# Stepwise replacements in a minibinder against a CATRA system-associated protein

The target was a CATRA system-associated protein from Micromonospora.

Target sequence: MDHAESWDAETISDALDLLQDMVLWDLVPERWEHIGLLLSRLEVALATGEADEARDVVVQLELSGPVRANRIGSAEKSGIPEPILERRNTLVHSLTGERDLQSRDQQDTSRTGVGRGDRPDR

Starting binder: PIDVLDFIEIIERIFKRFLQINLERGILSSKTVKRLIKLFRDFYREILEEAEEEEEEESEEEREERRFRILISFFQEFLEEVFEILHQ

Predicted structure:
Amino acid sequence: MDHAESWDAETISDALDLLQDMVLWDLVPERWEHIGLLLSRLEVALATGEADEARDVVVQLELSGPVRANRIGSAEKSGIPEPILERRNTLVHSLTGERDLQSRDQQDTSRTGVGRGDRPDR
Amino acid sequence: PIDVLDFIEIIERIFKRFLQINLERGILSSKTVKRLIKLFRDFYREILEEAEEEEEEESEEEREERRFRILISFFQEFLEEVFEILHQ
């Protein structure tokens, strides 16, 4: 239980970092198509709670990003296509909600449980 | 002529392709690939940090020669660390 949630939290953080970076990426259309497929896999993995699959997708997204030192231009590179941007935005919303729910479960600040437990030996 | 940035681009492209193929074939785990990606990121960052240091009265040729010496030194270390990770 604890290890599964730890993996989920790190995967969520890594995914959010990549989703933030990709709005700055400049890629050929074929790589954007591959990224679109990876985002679809990520949506399914997170919805089904498949932490290993989600981690695998996040690693594949890291490998799909641009080459950092690129002096040789590609004639067909483009920024993030609108359909992929929309999916990226939906994923950011979903992952941020999951992160917030995980934090709220551990803190339980506005409900009765935390109010009684946050005073260890008053 | 090929400069330091061209070499780094070639190295990154080949290394990422190697990782992608071996991940897809199941030869490398996602955990191992993550470690190797981080290692390359550290290698690239160290080259940039060292190369950004300016030497006084350095010609463009001297600067590029210095940058290649920096690249070679860190690349040797990078390969040793890759080898260690792959043999664990």

All structures and changes in binding reported here were predicted, not measured.

## 1. Glu12Arg/Leu19Ile

In the binder's first helix, Glu12 packed on target Val67 and hydrogen-bonded to the Arg68 backbone, while Leu19 lay against target Leu63. In terms of predicted binding, the pair was a step backward from the parent, here the starting design. No reliable pose emerged, leaving the cause unresolved.

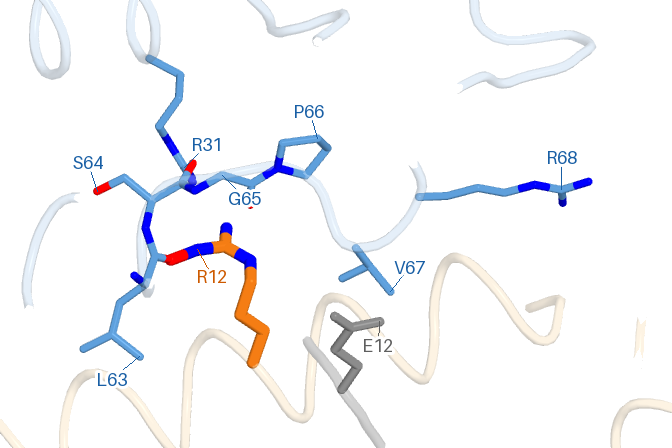
Glu12Arg near target Val67 and Arg68, with the old side chain gray, the new one orange and target residues blue. Dashes in these pictures mark polar contacts in a single prediction; a bond that most other predictions lack is treated as absent in the text.

## 2. Lys31Arg/Lys34Leu

In the second helix, Lys31 had no stable contact; Lys34 formed a salt bridge with target Asp14 but sat near the like-charged Arg55. The variant was expected to bind more avidly and became the parent. Leu34 packed on target Val59, and binder Lys38 now paired with target Glu10 and Asp14, although Arg31 approached Arg55 and binder Glu9 left Val67. Nonpolar packing with retained charge pairing may explain the gain, but neither replacement was isolated.

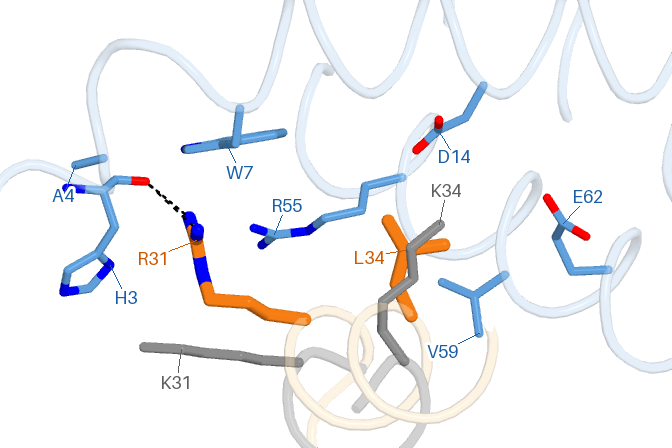
Lys31Arg/Lys34Leu near target Asp14, Arg55 and Val59.

## 3. Ser30Ile/Lys38Asn

Binder Ser30 packed against and hydrogen-bonded to target Asp56, and Lys38 bridged Glu10 and Asp14. Bearing these replacements, the binder was modelled to bind much less strongly, and its placement was uncertain. Isoleucine lacks a hydroxyl and asparagine a charge, so either could have removed a polar anchor.

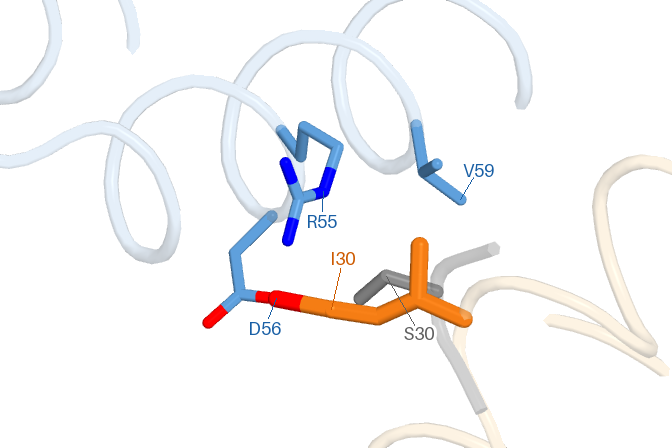
Ser30Ile near target Arg55, Asp56 and Val59.

## 4. Glu9Ala/Lys38Glu

Binder Glu9 now rested on target Ala69, while Lys38 held Glu10 and Asp14. Were the binder to take on both replacements, the predicted result would be a loss of binding. No dependable pose was obtained, but a glutamate facing these acidic target residues would plausibly be repelled.

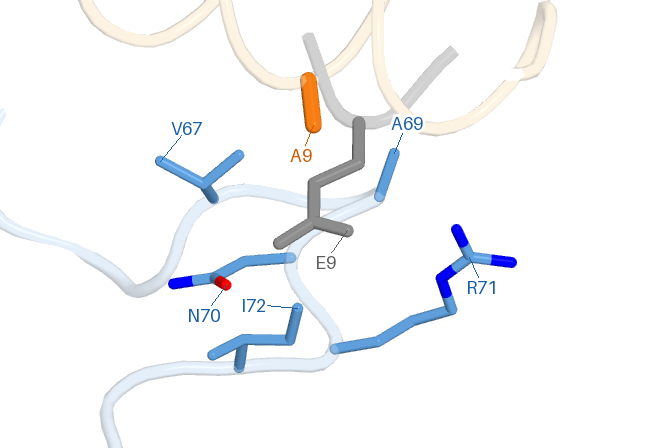
Glu9Ala near target Val67, Ala69 and Asn70.

## 5. Glu9Lys/Leu19Gly

Binder Glu9 and Leu19 contacted target Ala69 and Leu63, respectively. Compared with the parent, the pair produced looser computed binding, without a well-defined pose. Glycine removes nonpolar surface and tends to destabilize helices, though the charge reversal may also have contributed.

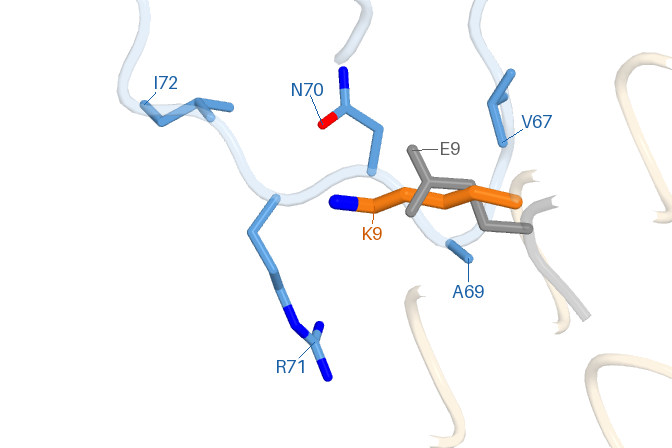
Glu9Lys near target Val67, Ala69 and Arg71.

## 6. Arg41Lys

Arg41, in the binder's second helix, formed a salt bridge with target Glu62. In predicted binding, Arg41Lys was an improvement, and it was carried forward. Lysine kept the bridge, and binder Glu9 regained target Val67. The smaller cation may have fitted more easily, although the contacts gave no clear explanation.

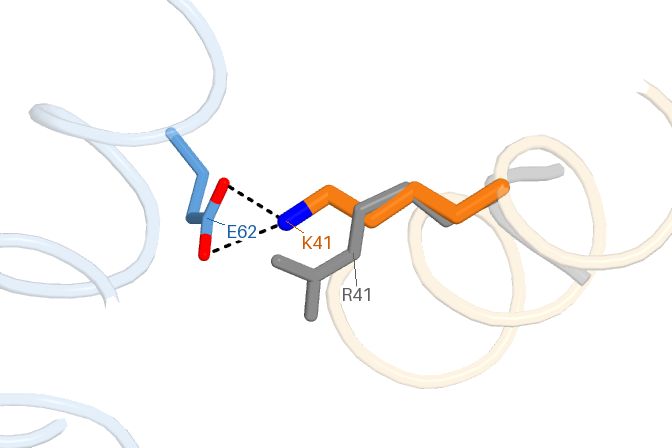
Arg41Lys beside target Glu62.

## 7. Arg13Leu

Arg13, in the binder's first helix, only grazed target Val67. The variant was expected to bind about as avidly as the parent, which was retained. Leu13 packed on target Val67 and Ala69, but this added nonpolar contact apparently brought no net benefit.

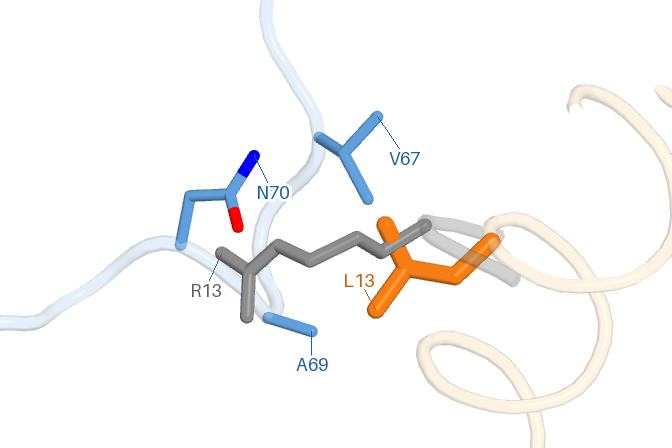
Arg13Leu near target Val67 and Ala69.

## 8. Leu19Gly/Leu23Met

Binder Leu19 packed on target Leu63, and Leu23 brushed Val59, Gln60 and Leu63. With both replaced, the binder was predicted to bind far less strongly and could not be placed reliably. As in step 5, glycine may have uncovered Leu63 or loosened the helix, though it was never tested alone.

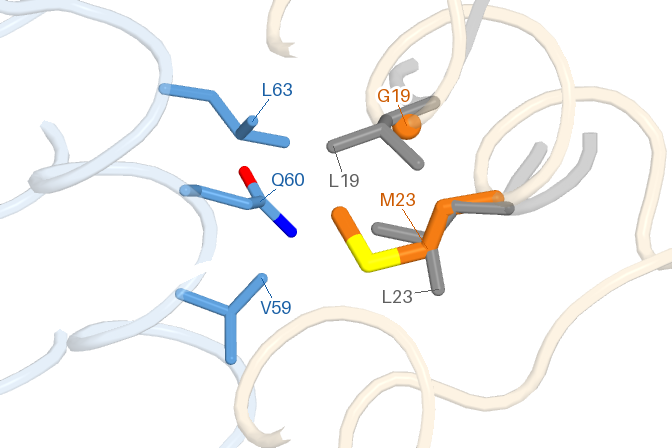
Leu19Gly/Leu23Met near target Val59, Gln60 and Leu63.

## 9. Lys16Phe/Tyr44Pro

Binder Lys16 packed on target Leu63 and hydrogen-bonded to the Glu62 backbone; Tyr44 lay against target Arg68. Adopting the pair would, by prediction, cause a large loss of binding. Phe16 kept the packing without the hydrogen bond, and Pro44 made no lasting contact. Proline may also have distorted the second helix.

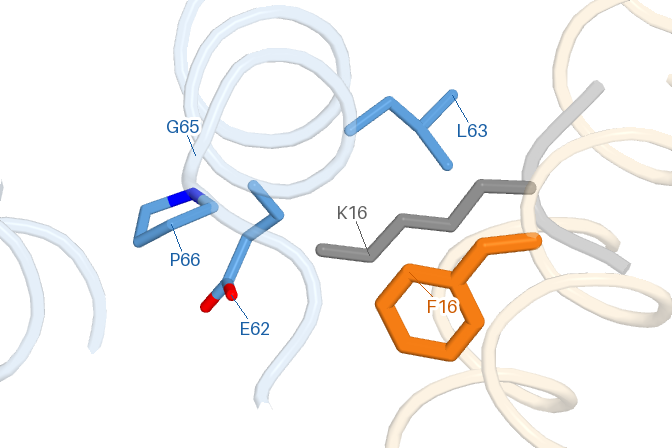
Lys16Phe near target Glu62 and Leu63.

## 10. Glu9Leu/Lys38Phe

Binder Glu9 packed on target Val67 and hydrogen-bonded to Asn70, while Lys38 paired with Glu10 and Asp14. The replacements produced much looser modelled binding and no credible pose. Phenylalanine cannot form salt bridges, a likely cost consistent with steps 3 and 4.

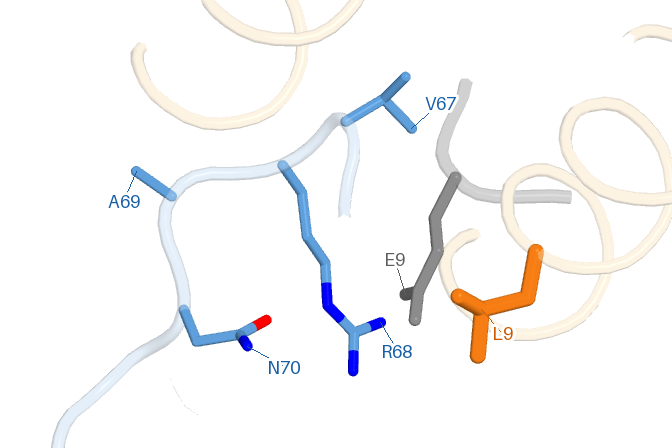
Glu9Leu near target Val67 and Asn70.

## 11. Asp3Tyr/Leu34Tyr

Asp3, in a binder loop, made no persistent contact, whereas Leu34 packed on target Val59. For predicted binding, the pair was a setback. Tyr3 remained unengaged; Tyr34 packed on target Glu10, Asp14 and Val59 and hydrogen-bonded to Asp14. These added contacts did not explain the loss, though the ring may have crowded the acidic patch.

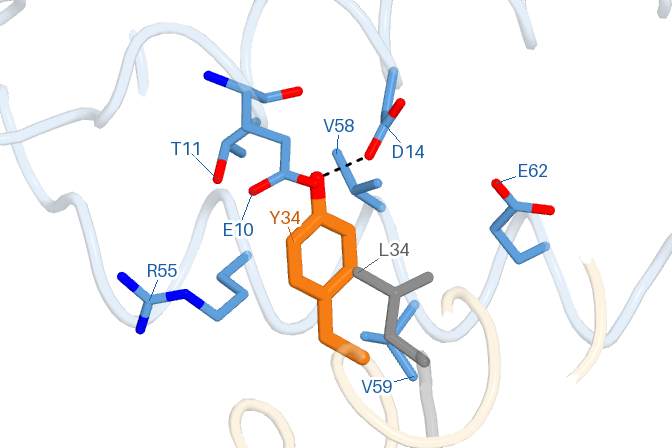
Leu34Tyr near target Glu10, Asp14 and Val59.

## 12. Lys38Glu/Tyr44Phe

Binder Lys38 bridged target Glu10 and Asp14, and Tyr44 packed on Arg68. The variant was expected to bind far less avidly than the parent, and its pose was undetermined. Charge repulsion at position 38 seemed a likelier cause than removal of the tyrosine hydroxyl.

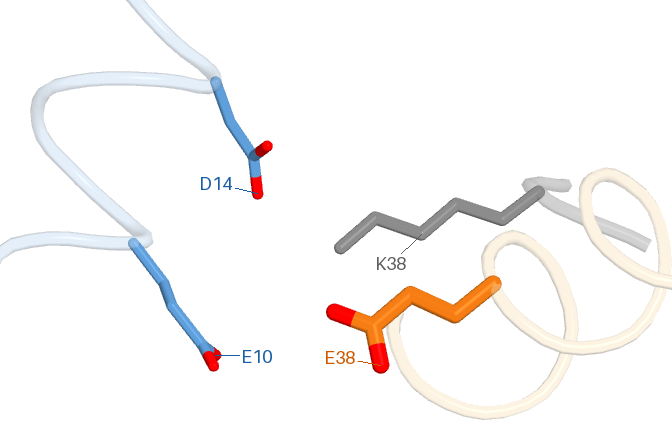
Lys38Glu facing target Glu10 and Asp14.

## 13. Glu9Ala/Tyr44Phe

Binder Glu9 contacted target Val67 and Asn70, and Tyr44 rested on Arg68. Bearing these replacements, the binder had essentially unchanged predicted binding strength, and the parent was kept. Ala9 packed on target Ala69, and Phe44 preserved the Arg68 contact. Their joint tolerance pointed to Lys38Glu as the main liability in steps 4 and 12.

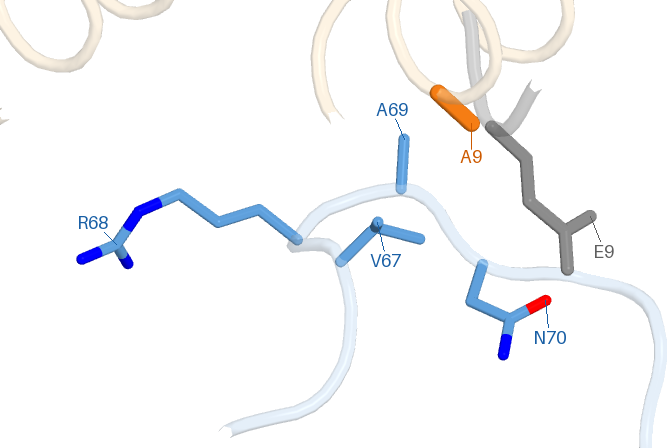
Glu9Ala near target Val67, Ala69 and Asn70.

## 14. Glu12Asp/Leu23Lys

Binder Glu12 packed on target Val67, while Leu23 lightly touched Val59, Gln60 and Leu63. Were both replaced, the computed result would be a large loss of binding. Asp12 lacked stable contacts, and Lys23 skimmed target Asp56 and Gln60. The pose shifted: binder Arg31 and Leu34 reached target Asp14, and Leu34 also met Glu62, but binder Glu9 and Lys16 lost contacts. Disengagement of the first helix probably outweighed these gains.

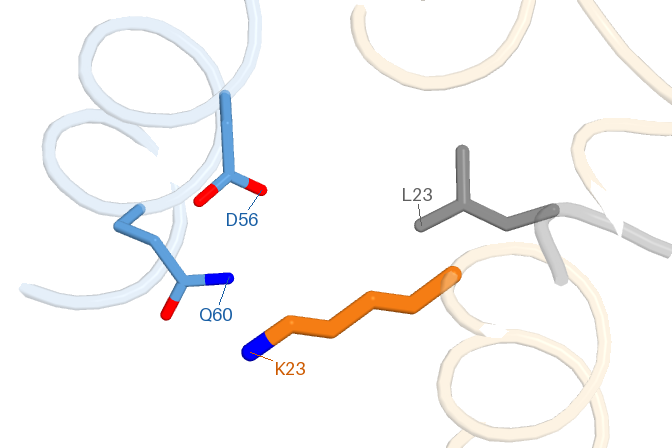
Leu23Lys near target Asp56 and Gln60, with the old binder laid onto the new pose.

## 15. Glu12Lys

Binder Glu12 lay against target Val67. Its replacement produced roughly equivalent predicted binding and was not adopted. Lys12 hydrogen-bonded to the target Pro66 backbone; binder Glu9 moved from Val67 to Arg68, which binder Tyr44 released. These exchanges apparently balanced, suggesting that position 12 did not require a negative charge.

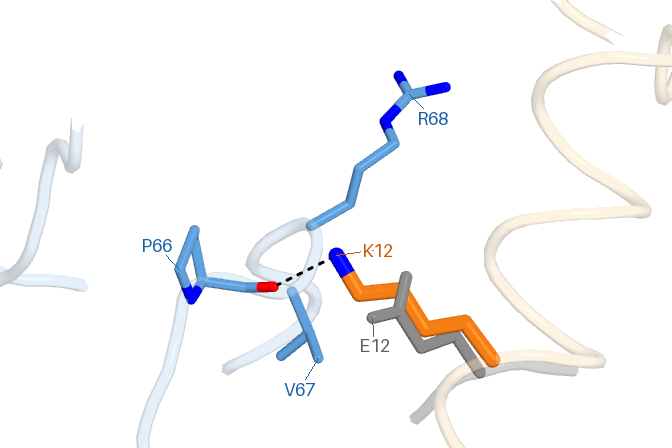
Glu12Lys near target Pro66, Val67 and Arg68.

## 16. Leu5Tyr/Glu9Ala

Early in the binder's first helix, Leu5 had no regular contact, and Glu9 engaged target Val67 and Asn70. In terms of predicted binding, the pair was a large improvement and was adopted. Binder Tyr5, Ile8 and Ala9 all packed on target Ala69, and Glu12 gained a salt bridge with Arg68. Binder Lys16 lost its hydrogen bond to the Glu62 backbone and approached the like-charged Arg68. The ring and the small alanine may have seated the helix against the target loop. Step 13 hinted that Tyr5 mattered, but it was not tested alone.

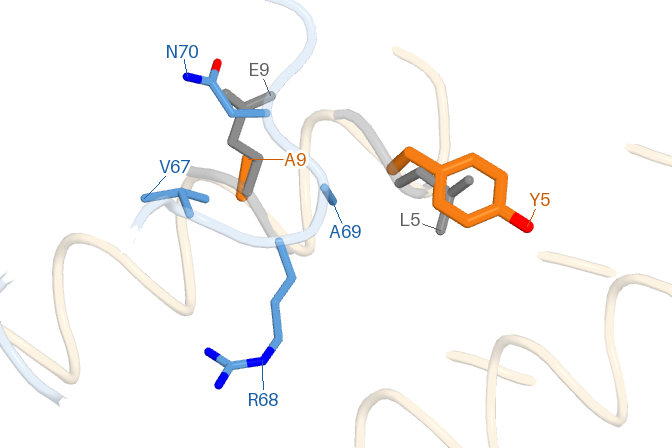
Leu5Tyr/Glu9Ala near target Val67, Arg68 and Ala69.

## Final design and target preferences

The best design carried Leu5Tyr/Glu9Ala/Lys31Arg/Lys34Leu/Arg41Lys. It was predicted to bind far better than the starting binder, with a confidently modelled interface.

Final binder: PIDVYDFIAIIERIFKRFLQINLERGILSSRTVLRLIKLFKDFYREILEEAEEEEEEESEEEREERRFRILISFFQEFLEEVFEILHQ

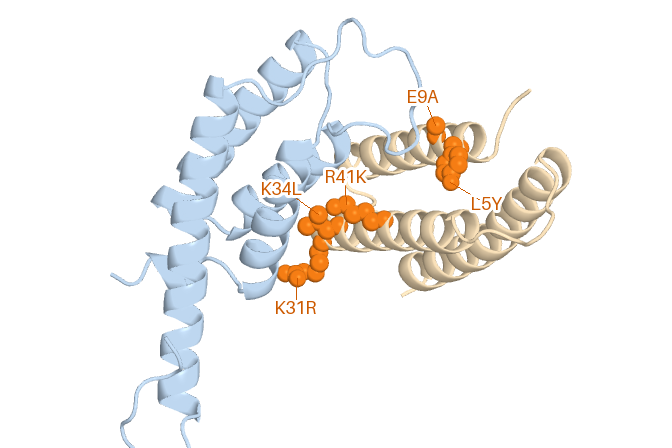
The final complex, with the target pale blue, the binder pale orange and side chains differing from the start as orange spheres.

The predictions favored nonpolar coverage of the target's helical Val59 and Leu63, supplied by binder Leu19, Val33, Leu34 and Ile37. Around this patch they favored complementary polar groups: Lys38 facing target Glu10 and Asp14, Lys41 facing Asp21 and Glu62, and Ser30 bonding to Asp56. At the target's Val67–Ala69 loop, they favored binder Tyr5 with a small residue at 9, a long side chain at 12 and an aromatic ring at 44.

The predictions argued against losing the positive charge at binder position 38, and against replacing Leu19, introducing glycine or proline into the helices, or enlarging Leu34 to tyrosine, although all these changes were tested only in pairs. Additional contacts alone did not ensure stronger predicted binding.